# Editing a nanobody against Listeria GFA

The target is the glutathione-dependent formaldehyde-activating protein GFA from Listeria, possibly just one domain of it: MENLQGTCLCGAVRIEIMPKNHDIHACHCEMCRKWTAGPFLCIEALSHVTFSGEEYITEFPSSKWAKRGFCNKCGSTLFYHAVESNEYFMSSELFQLEDFRLVSEIYVDAKPAYYDFKNETKKWTEEEFFKKTYNLFVCAFLSRAYFP

The starting binder is a 125-residue nanobody: QVQLVESGGGVVQPGRSLRLSCAASGSDFRILAMGWYRQAPGKQRELVASIFTLDGRTNYADSVKGRFTISRDNSKNTMYLQMNSLKPEDTAVYYCYAAEADPRDPPFGGFKIYWGQGTQVTVSS

Folding the sequences together gives this model.
């Protein structure tokens, strides 16, 4: 409900969001681990994301439909941006989060063996997560008019 | 880059049938949904039918339920719209669409929508 404000390590990028909920998610896939040197811990932004210091934000097009943002001064991971849906998944570590909980881990079948979280989470393999998001995609796609 | 090629449009009398085809090519990833929109002159585009590829789930606009059937050849990225009992109100340009995604593009995956050029269907006496 309340807006969150966060910054990159060097302070050059400032971000303000309204979080969708108080859930933290971890992604263990290879791309996220290469990008962040660990699982990508993220929160979902509800709507408009406000950026300051945009000249210090570089977005890498990691796929046809997604961009990964980082601070080009300090290297801080900022967000994963799903371009078509205009959804942002923000690095949880940009913000001082209170009353947030780690609730899920995705791509657990891609997680290396040398670490584990002790948290009780809902765990999803790549295939399980794809099936889950497919159902959400079906609902969202049918409710939206995707016209050129 | 995904390319969509529609075929099967034409001019028919009311009560007759047409079958539209849409072939998708050039996908490096997975097509998750295909379907049809239509647009009559001066009207907004209207969703006609969708087919979702993982489970075969389908969806239809109320105006075409019971008359139109969407199907897909699972071994090809080709889908079909069988249009029976055609009415003058079905006259429109019909656009094929496809949604492409990579299920392994985390954390939450994106998709991209592609549109065909459209094929004219005219139902008139």
């Amino acid at each position: 409900m309340e807006n969150l404000q966060g910054t990159c390590l060097c302070g050059a990028v400032r971000i303000e969001i309204m979080p969708k909920n108080h859930d933290i998610h971890a992604c263990h896939c290879e791309m996220c681990r290469k990008w962040t040197a660990g699982p990508f811990l993220c929160i979902e932004a509800l709507s408009h994301v406000t950026f300051s210091g945009e000249e210090y934000i570089t977005e890498f097009p990691s796929s046809k439909w997604a961009k990964r943002g980082f601070c080009n001064k300090c290297g801080s991971t900022l967000f994963y941006h799903a371009v078509e849906s205009n959804e942002y998944f923000m690095s949880s570590e940009l913000f001082q989060l209170e009353d947030f909980r780690l609730v899920s881990e995705i791509y657990v079948d891609a997680k290396p063996a040398y670490y584990d979280f002790k948290n009780e989470t809902k765990k999803w393999t790549e295939e399980e997560f794809f099936k889950k998001t497919y159902n959400l995609f079906v609902c969202a796609f049918l409710s939206r008019a995707y016209f050129p | 880059q995904v390319q969509l090629v529609e075929s099967g449009g034409g001019v028919v009398q009311p009560g007759r049938s047409l079958r539209l085809s849409c072939a998708a090519s050039g996908s490096d990833f997975r097509i998750l949904a295909m379907g049809w929109y239509r647009q009559a002159p001066g009207k907004q585009r209207e969703l006609v039918a969708s087919i979702f590829t993982l489970d075969g789930r389908t969806n239809y606009a109320d105006s075409v339920k019971g008359r139109f059937t969407i199907s897909r050849d699972n071994s090809k990225n080709t889908m079909y719209l069988q249009m029976n009992s055609l009415k003058p109100e079905d006259t429109a340009v019909y656009y094929c669409y496809a949604a492409e995604a990579d299920p392994r593009d985390p954390p939450f995956g994106g998709f991209k929508i592609y549109w065909g050029q459209g094929t004219q269907v005219t139902v008139s006496s």

The site includes a helical stretch rich in aromatic and aliphatic side chains (target F130, Y134, F137, V138, F141 and L142), strand residues such as C27, S63, Y80 and F89, and loop residues such as K64, W65, E84 and Y107. Numbering is sequential along each chain, rather than by an antibody scheme.

All structures and binding effects here come from computation, not experiment. Each step edits the template, the best design so far, and is compared with it.

## Step 1: N59A, Y97K, A101G, D102Q

Problem: In CDR2, N59 rests on target L142. In CDR3, Y97 packs on target F141, D102 lies against target W65 and A101 grazes it. What do these edits do together?

Solution: Predicted affinity rises, and this becomes the template. K97 keeps the F141 packing and adds a hydrogen bond to its backbone; the other edited positions keep their partners. Binder T53 and L54 lose backbone bonds to target Y134. Lysine's long stem and charged tip may suit F141, but no edit is tested alone.

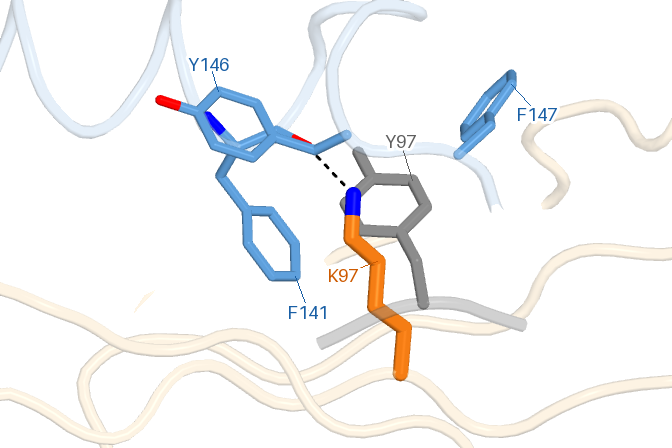
Y97K near target F141, Y146 and F147, with the old side chain gray, the new one orange and target residues blue. Each close-up shows one of several predicted models, with close polar atoms joined by dashes; the description keeps to bonds found in a majority of the models.

## Step 2: E100V, P106S

Problem: In CDR3, E100 forms a salt bridge with target K64, and P106 packs on target C29. How do valine and serine fare?

Solution: The pair is predicted to be harmful, and the template stays. No reliable pose emerges, so explanations are tentative: valine cannot make the salt bridge, and serine may loosen the loop.

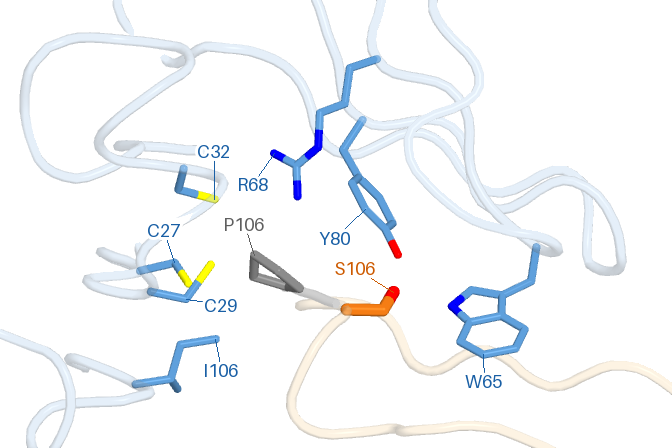
P106S laid onto the template's pose, near target C27, C29 and W65.

## Step 3: R30Q, A99L

Problem: R30 in CDR1 only brushes target F130, while A99 in CDR3 sits against target F137 and F141. What follows from glutamine and leucine?

Solution: Computed binding goes up, and both edits enter the template. Q30 has no lasting target contact, and L99 keeps alanine's partners. Binder L32 and A33 leave target F137, while P103 gains target T133. These mixed changes do not explain the gain.

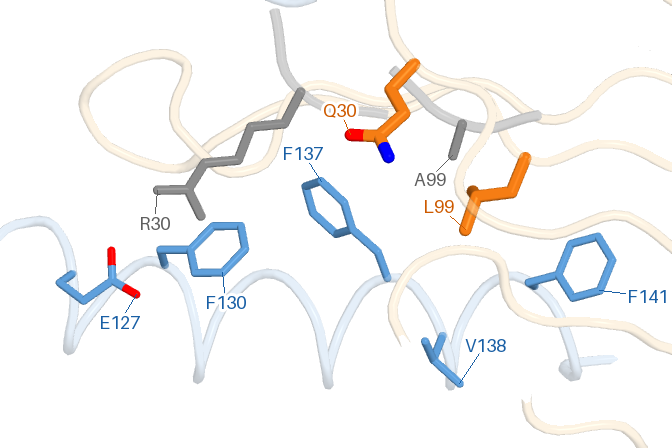
A99L and R30Q, with target F130, F137 and F141.

## Step 4: A33S, F108S

Problem: A33 in CDR1 touches target F141, and F108 in CDR3 nestles among target Y80, F89, I106 and F129. What does serine do at both positions?

Solution: Predicted affinity is lower, so neither edit is kept. S33 still meets F141, but S108 reaches only F89. Vacating a hydrophobic pocket is the likely cost, though A33S may contribute.

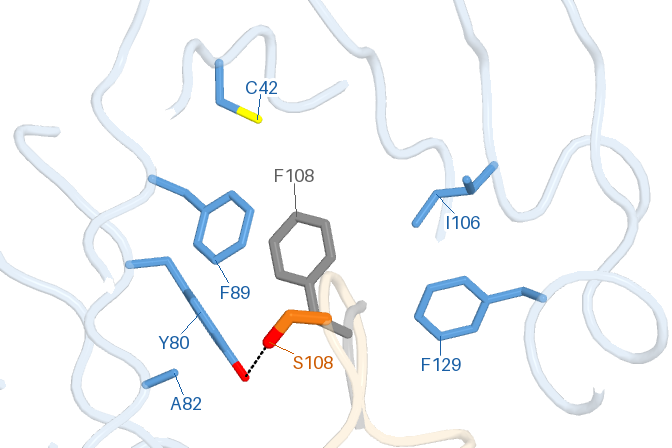
F108S among target Y80, F89, I106 and F129.

## Step 5: R104K, D105T, P107Y, F111W

Problem: In CDR3, R104 forms salt bridges with target E126 and E127, and D105 hydrogen-bonds to target S63. P107 packs on target C27, C32 and Y80, and F111 on target E84, F137, A140 and Y146. What happens when all are replaced?

Solution: The result is a large predicted loss, and the template stands. The variant cannot be placed with confidence. Bulkier rings may crowd the loop, but no single edit can be blamed.

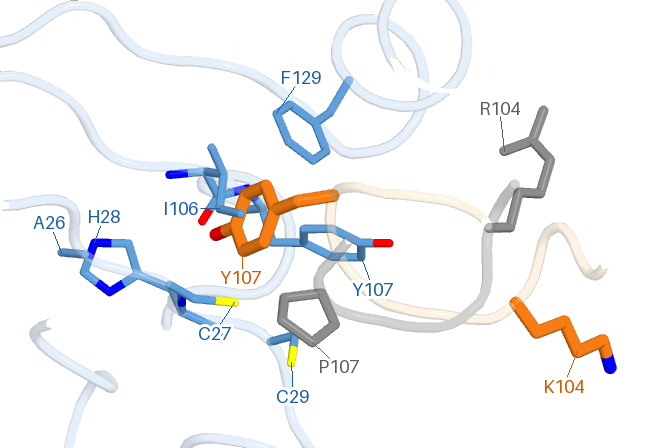
P107Y and R104K laid onto the template's pose, near target C27, I106 and Y107.

## Step 6: I113E

Problem: I113 in CDR3 packs on target Y146 and hydrogen-bonds through its backbone to target E84. How does glutamate compare?

Solution: Predicted affinity falls, and isoleucine stays. E113 keeps the backbone bond and packs on target F141, but brings its negative charge close to E84. Repulsion between the carboxylates probably contributes.

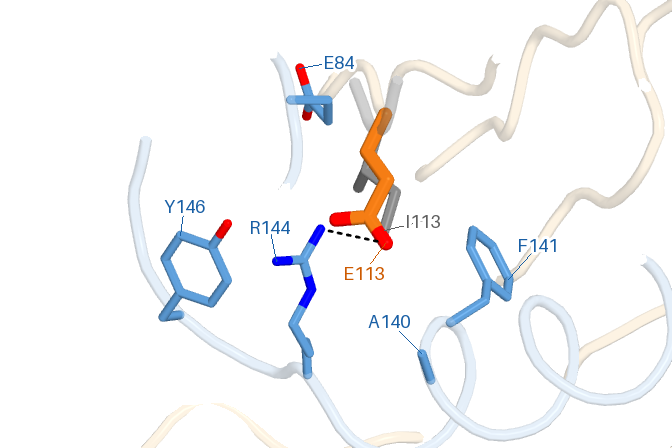
I113E beside target E84, F141 and Y146.

## Step 7: F52W, D105T, P107S, F111L

Problem: F52 in CDR2 lies on target V138, F141 and L142. In CDR3, D105 bonds to target S63, P107 meets target C27, C32 and Y80, and F111 contacts target F137 and nearby residues. What does this combination do?

Solution: Computed binding goes down sharply, and the edits are dropped. There is no dependable pose to interpret. D105T recurs from step 5, but again with too many companions to be singled out.

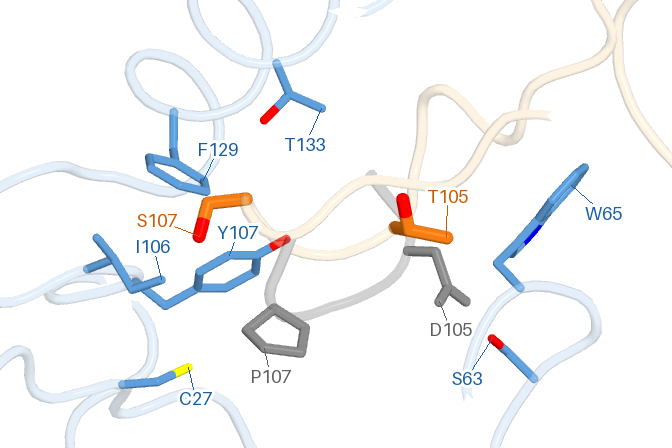
P107S and D105T laid onto the template's pose, near target C27, S63 and W65.

## Step 8: M34I, F108V

Problem: M34 in CDR1 skims target F141, and F108 contacts target Y80, F89, I106 and F129. How do branched aliphatic side chains serve here?

Solution: Together they give a predicted loss, leaving the template unchanged. I34 remains peripheral, while V108 keeps Y80 and F89 but misses I106 and F129. As with serine, the smaller side chain probably underfills the pocket, though neither edit is isolated.

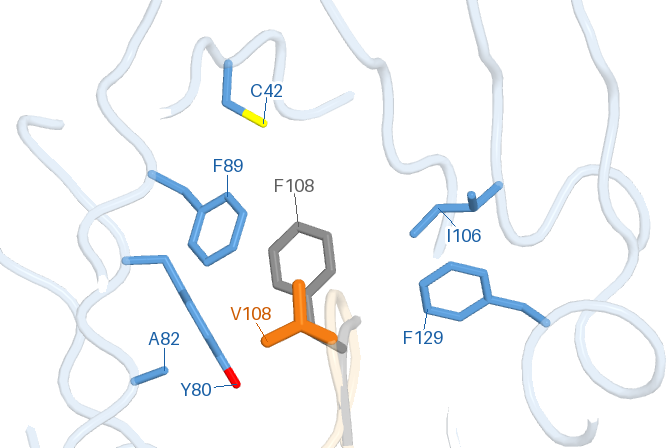
F108V among target Y80, F89, I106 and F129.

## Step 9: G109F, F111Y

Problem: In CDR3, G109 passes lightly by target W65, Y80, T133 and F137, and F111 packs on target E84, F137, A140 and Y146. What comes of adding a ring and a hydroxyl?

Solution: Predicted affinity is much lower, and both edits are set aside. F109 packs on T133 and F137, but binder P103 loses those same partners, and Y111 loses Y146. The loop may need glycine's small size or backbone freedom, although the hydroxyl could also matter.

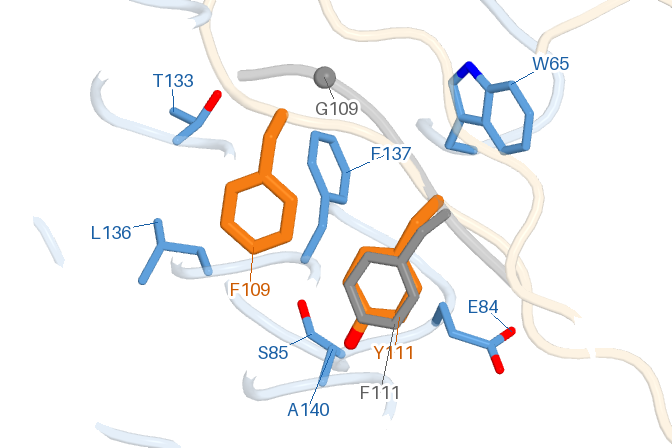
F111Y and G109F, with target E84, T133, F137 and A140.

## Step 10: R104H, G109H

Problem: R104 pairs with target E126 and E127, packs on target F130 and makes a backbone bond to target Y107. G109 has only glancing contacts. What does histidine do in both places?

Solution: The pair is predicted to be very harmful and is not kept. H104 hydrogen-bonds to E126 but lacks the salt bridges, and H109 reaches target E87 and L136. Binder P103 again loses target T133 and F137. Lost charge pairing and a disturbed loop could each outweigh the new bonds.

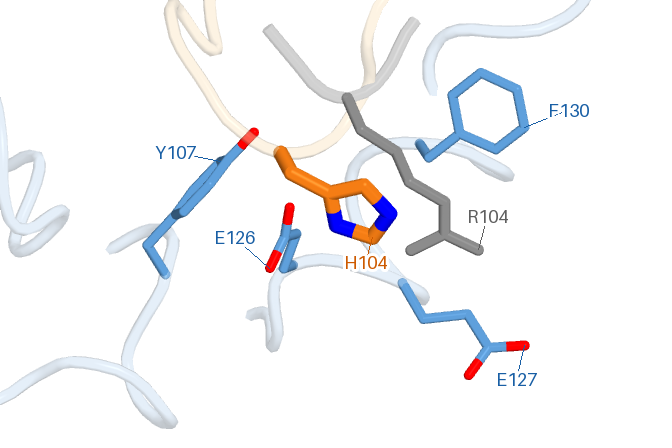
R104H near target Y107, E126, E127 and F130.

## Step 11: L99A

Problem: L99 in CDR3 packs on target F137 and F141. What does returning to alanine do?

Solution: Predicted affinity is higher, making this the template. A99 touches both rings, binder L32 and A33 regain F137, and framework Y37 hydrogen-bonds to the backbone of target L142. The smaller side chain probably lets its neighbors settle closer.

This design is the step 1 template plus R30Q, so the predicted gain in step 3 appears to belong to R30Q, for reasons the contacts do not reveal.

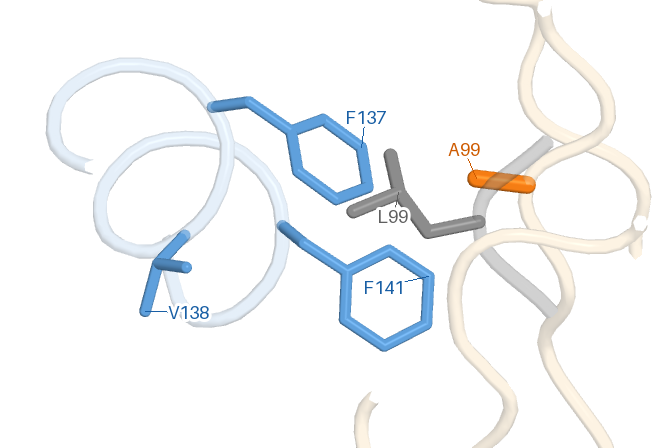
L99A beside target F137, V138 and F141.

## Step 12: F29I, S50K, L54I, D105M

Problem: F29 in CDR1 rests on target K64 and W65. In CDR2, S50 touches target F141, and L54 touches target F130 and Y134. D105 bonds to target S63 and lies against W65. How does this set fare?

Solution: Predicted affinity falls steeply, and the template is retained. No trustworthy pose is found. Lysine may be too long at position 50, and methionine lacks aspartate's hydrogen-bonding ability, but both reasons are conjecture.

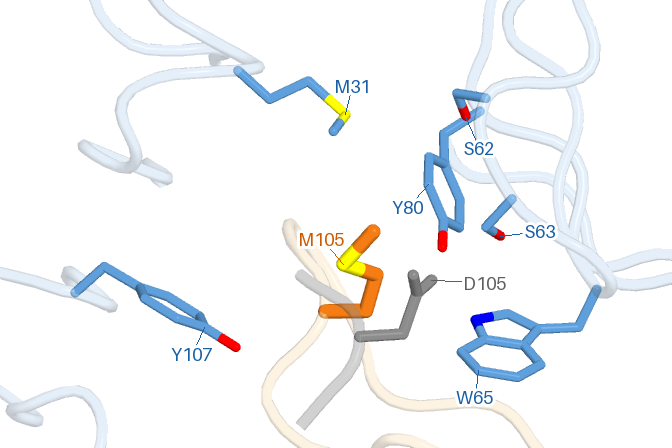
D105M laid onto the template's pose, near target S63, W65 and Y80.

## Step 13: F52Y, L54F

Problem: In CDR2, F52 covers target F137, V138, F141 and L142, and L54 meets target F130 and Y134. What do larger side chains do?

Solution: They bring a large predicted loss and are discarded. F54 keeps leucine's partners, but Y52 loses F137, and binder Y37 and A59 lose their contacts with L142. The extra bulk may shift the binder on the helix, with either edit responsible.

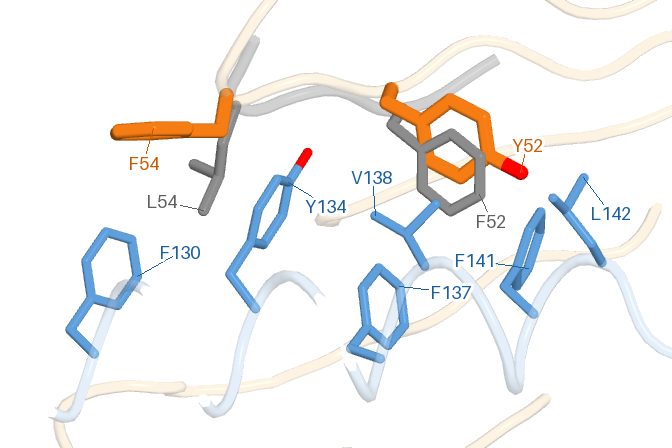
F52Y and L54F, with target F130, Y134, F137 and F141.

## Step 14: L54S, P103V

Problem: L54 in CDR2 and P103 in CDR3 both pack on target F130, and L54 also on target Y134. What is the effect of serine and valine?

Solution: Computed binding goes far down, so the template holds. S54 trades its packing for a hydrogen bond to Y134, while V103 still touches F130. Lost hydrophobic cover or the loss of proline's rigidity could explain it.

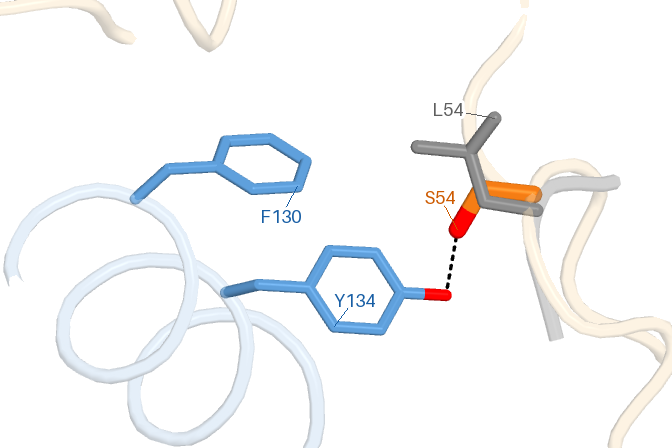
L54S beside target F130 and Y134.

## Step 15: F52M

Problem: F52 lies across target F137, V138, F141 and L142. How does methionine compare?

Solution: This edit alone is predicted to be very harmful, and phenylalanine stays. M52 misses F137, and binder Y37, S50 and D55 each lose a target interaction. Since tyrosine also misses F137, the patch seems to favor the exact shape of a plain phenyl ring.

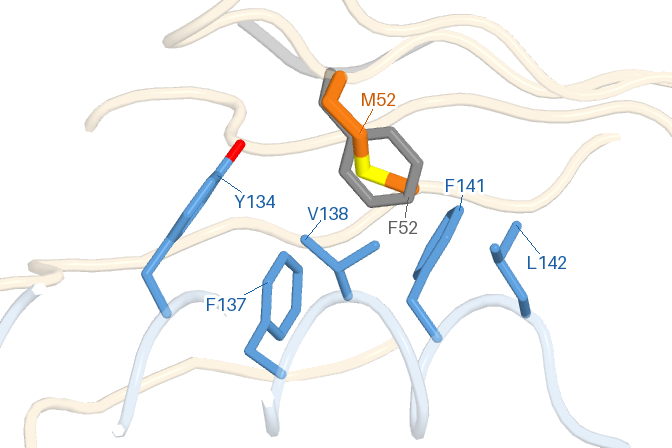
F52M against target F137, V138, F141 and L142.

## Step 16: P107I

Problem: P107 in CDR3 packs on target C27, Y80 and Y107, with a backbone hydrogen bond to Y107. What does isoleucine do here?

Solution: Predicted affinity is far lower, so proline remains. I107 picks up target C32 and F40 but loses Y107, and binder F108 slips off target F129. Proline probably shapes the loop tip, which would also fit the outcomes with tyrosine and serine.

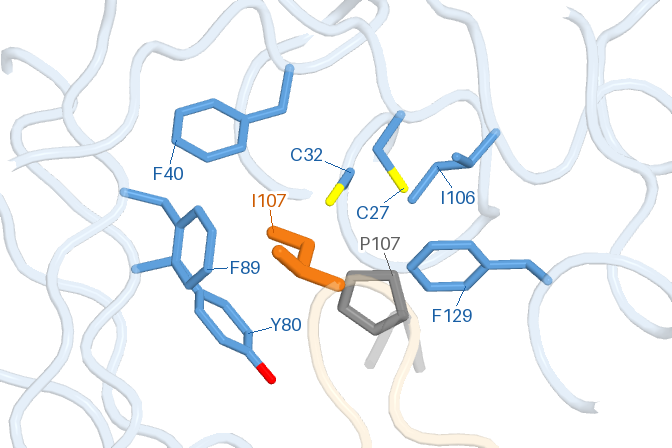
P107I among target C27, C32, F40 and Y80.

## Step 17: L54Y, E100S

Problem: L54 in CDR2 packs on target F130 and Y134, and E100 in CDR3 pairs with target K64. What follows from tyrosine and serine?

Solution: The predicted loss is large, and neither edit is adopted. Y54 keeps leucine's partners, while S100 hydrogen-bonds to target E84 instead of K64. Binder F29 also loses K64. The missing salt bridge is a plausible cause, as in step 2, but L54Y may share the cost.

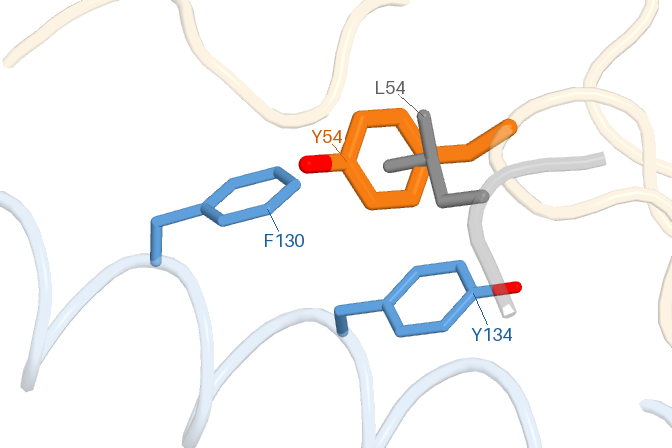
L54Y beside target F130 and Y134.

## The best design

The best design is the template from step 11: QVQLVESGGGVVQPGRSLRLSCAASGSDFQILAMGWYRQAPGKQRELVASIFTLDGRTAYADSVKGRFTISRDNSKNTMYLQMNSLKPEDTAVYYCKAAEGQPRDPPFGGFKIYWGQGTQVTVSS

It carries R30Q, N59A, Y97K, A101G and D102Q. Its predicted binding is far better than that of the starting design, and its modelled interface is moderately confident.

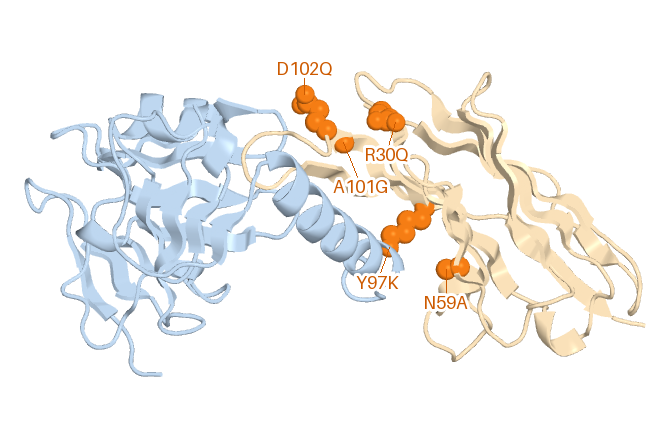
The final complex, with the target pale blue, the binder pale orange and side chains that differ from the start as orange spheres.

## What this target wants

Against the target's helical patch from F137 to L142, the predictions favor phenylalanine at binder position 52 and a small alanine at 99. K97 and Y37 add hydrogen bonds to the target backbone there. In CDR3, they favor proline at 107, beside target C27, Y80 and Y107, and isoleucine over an acid at 113, near target E84. Away from steady contact, glutamine appears preferable to arginine at 30.

Other preferences rest on combined edits and are less certain. They point to leucine at 54 against target F130 and Y134, phenylalanine at 108 and 111, glycine at 109, and the prolines at 103 and 106. They also favor keeping the polar pairs: binder E100 with target K64, R104 with target E127, and D105 with target S63.

The predictions argue against shrinking the aromatic anchors, adding bulk at 99 or 109, replacing the loop's prolines, and placing negative charge beside target E84.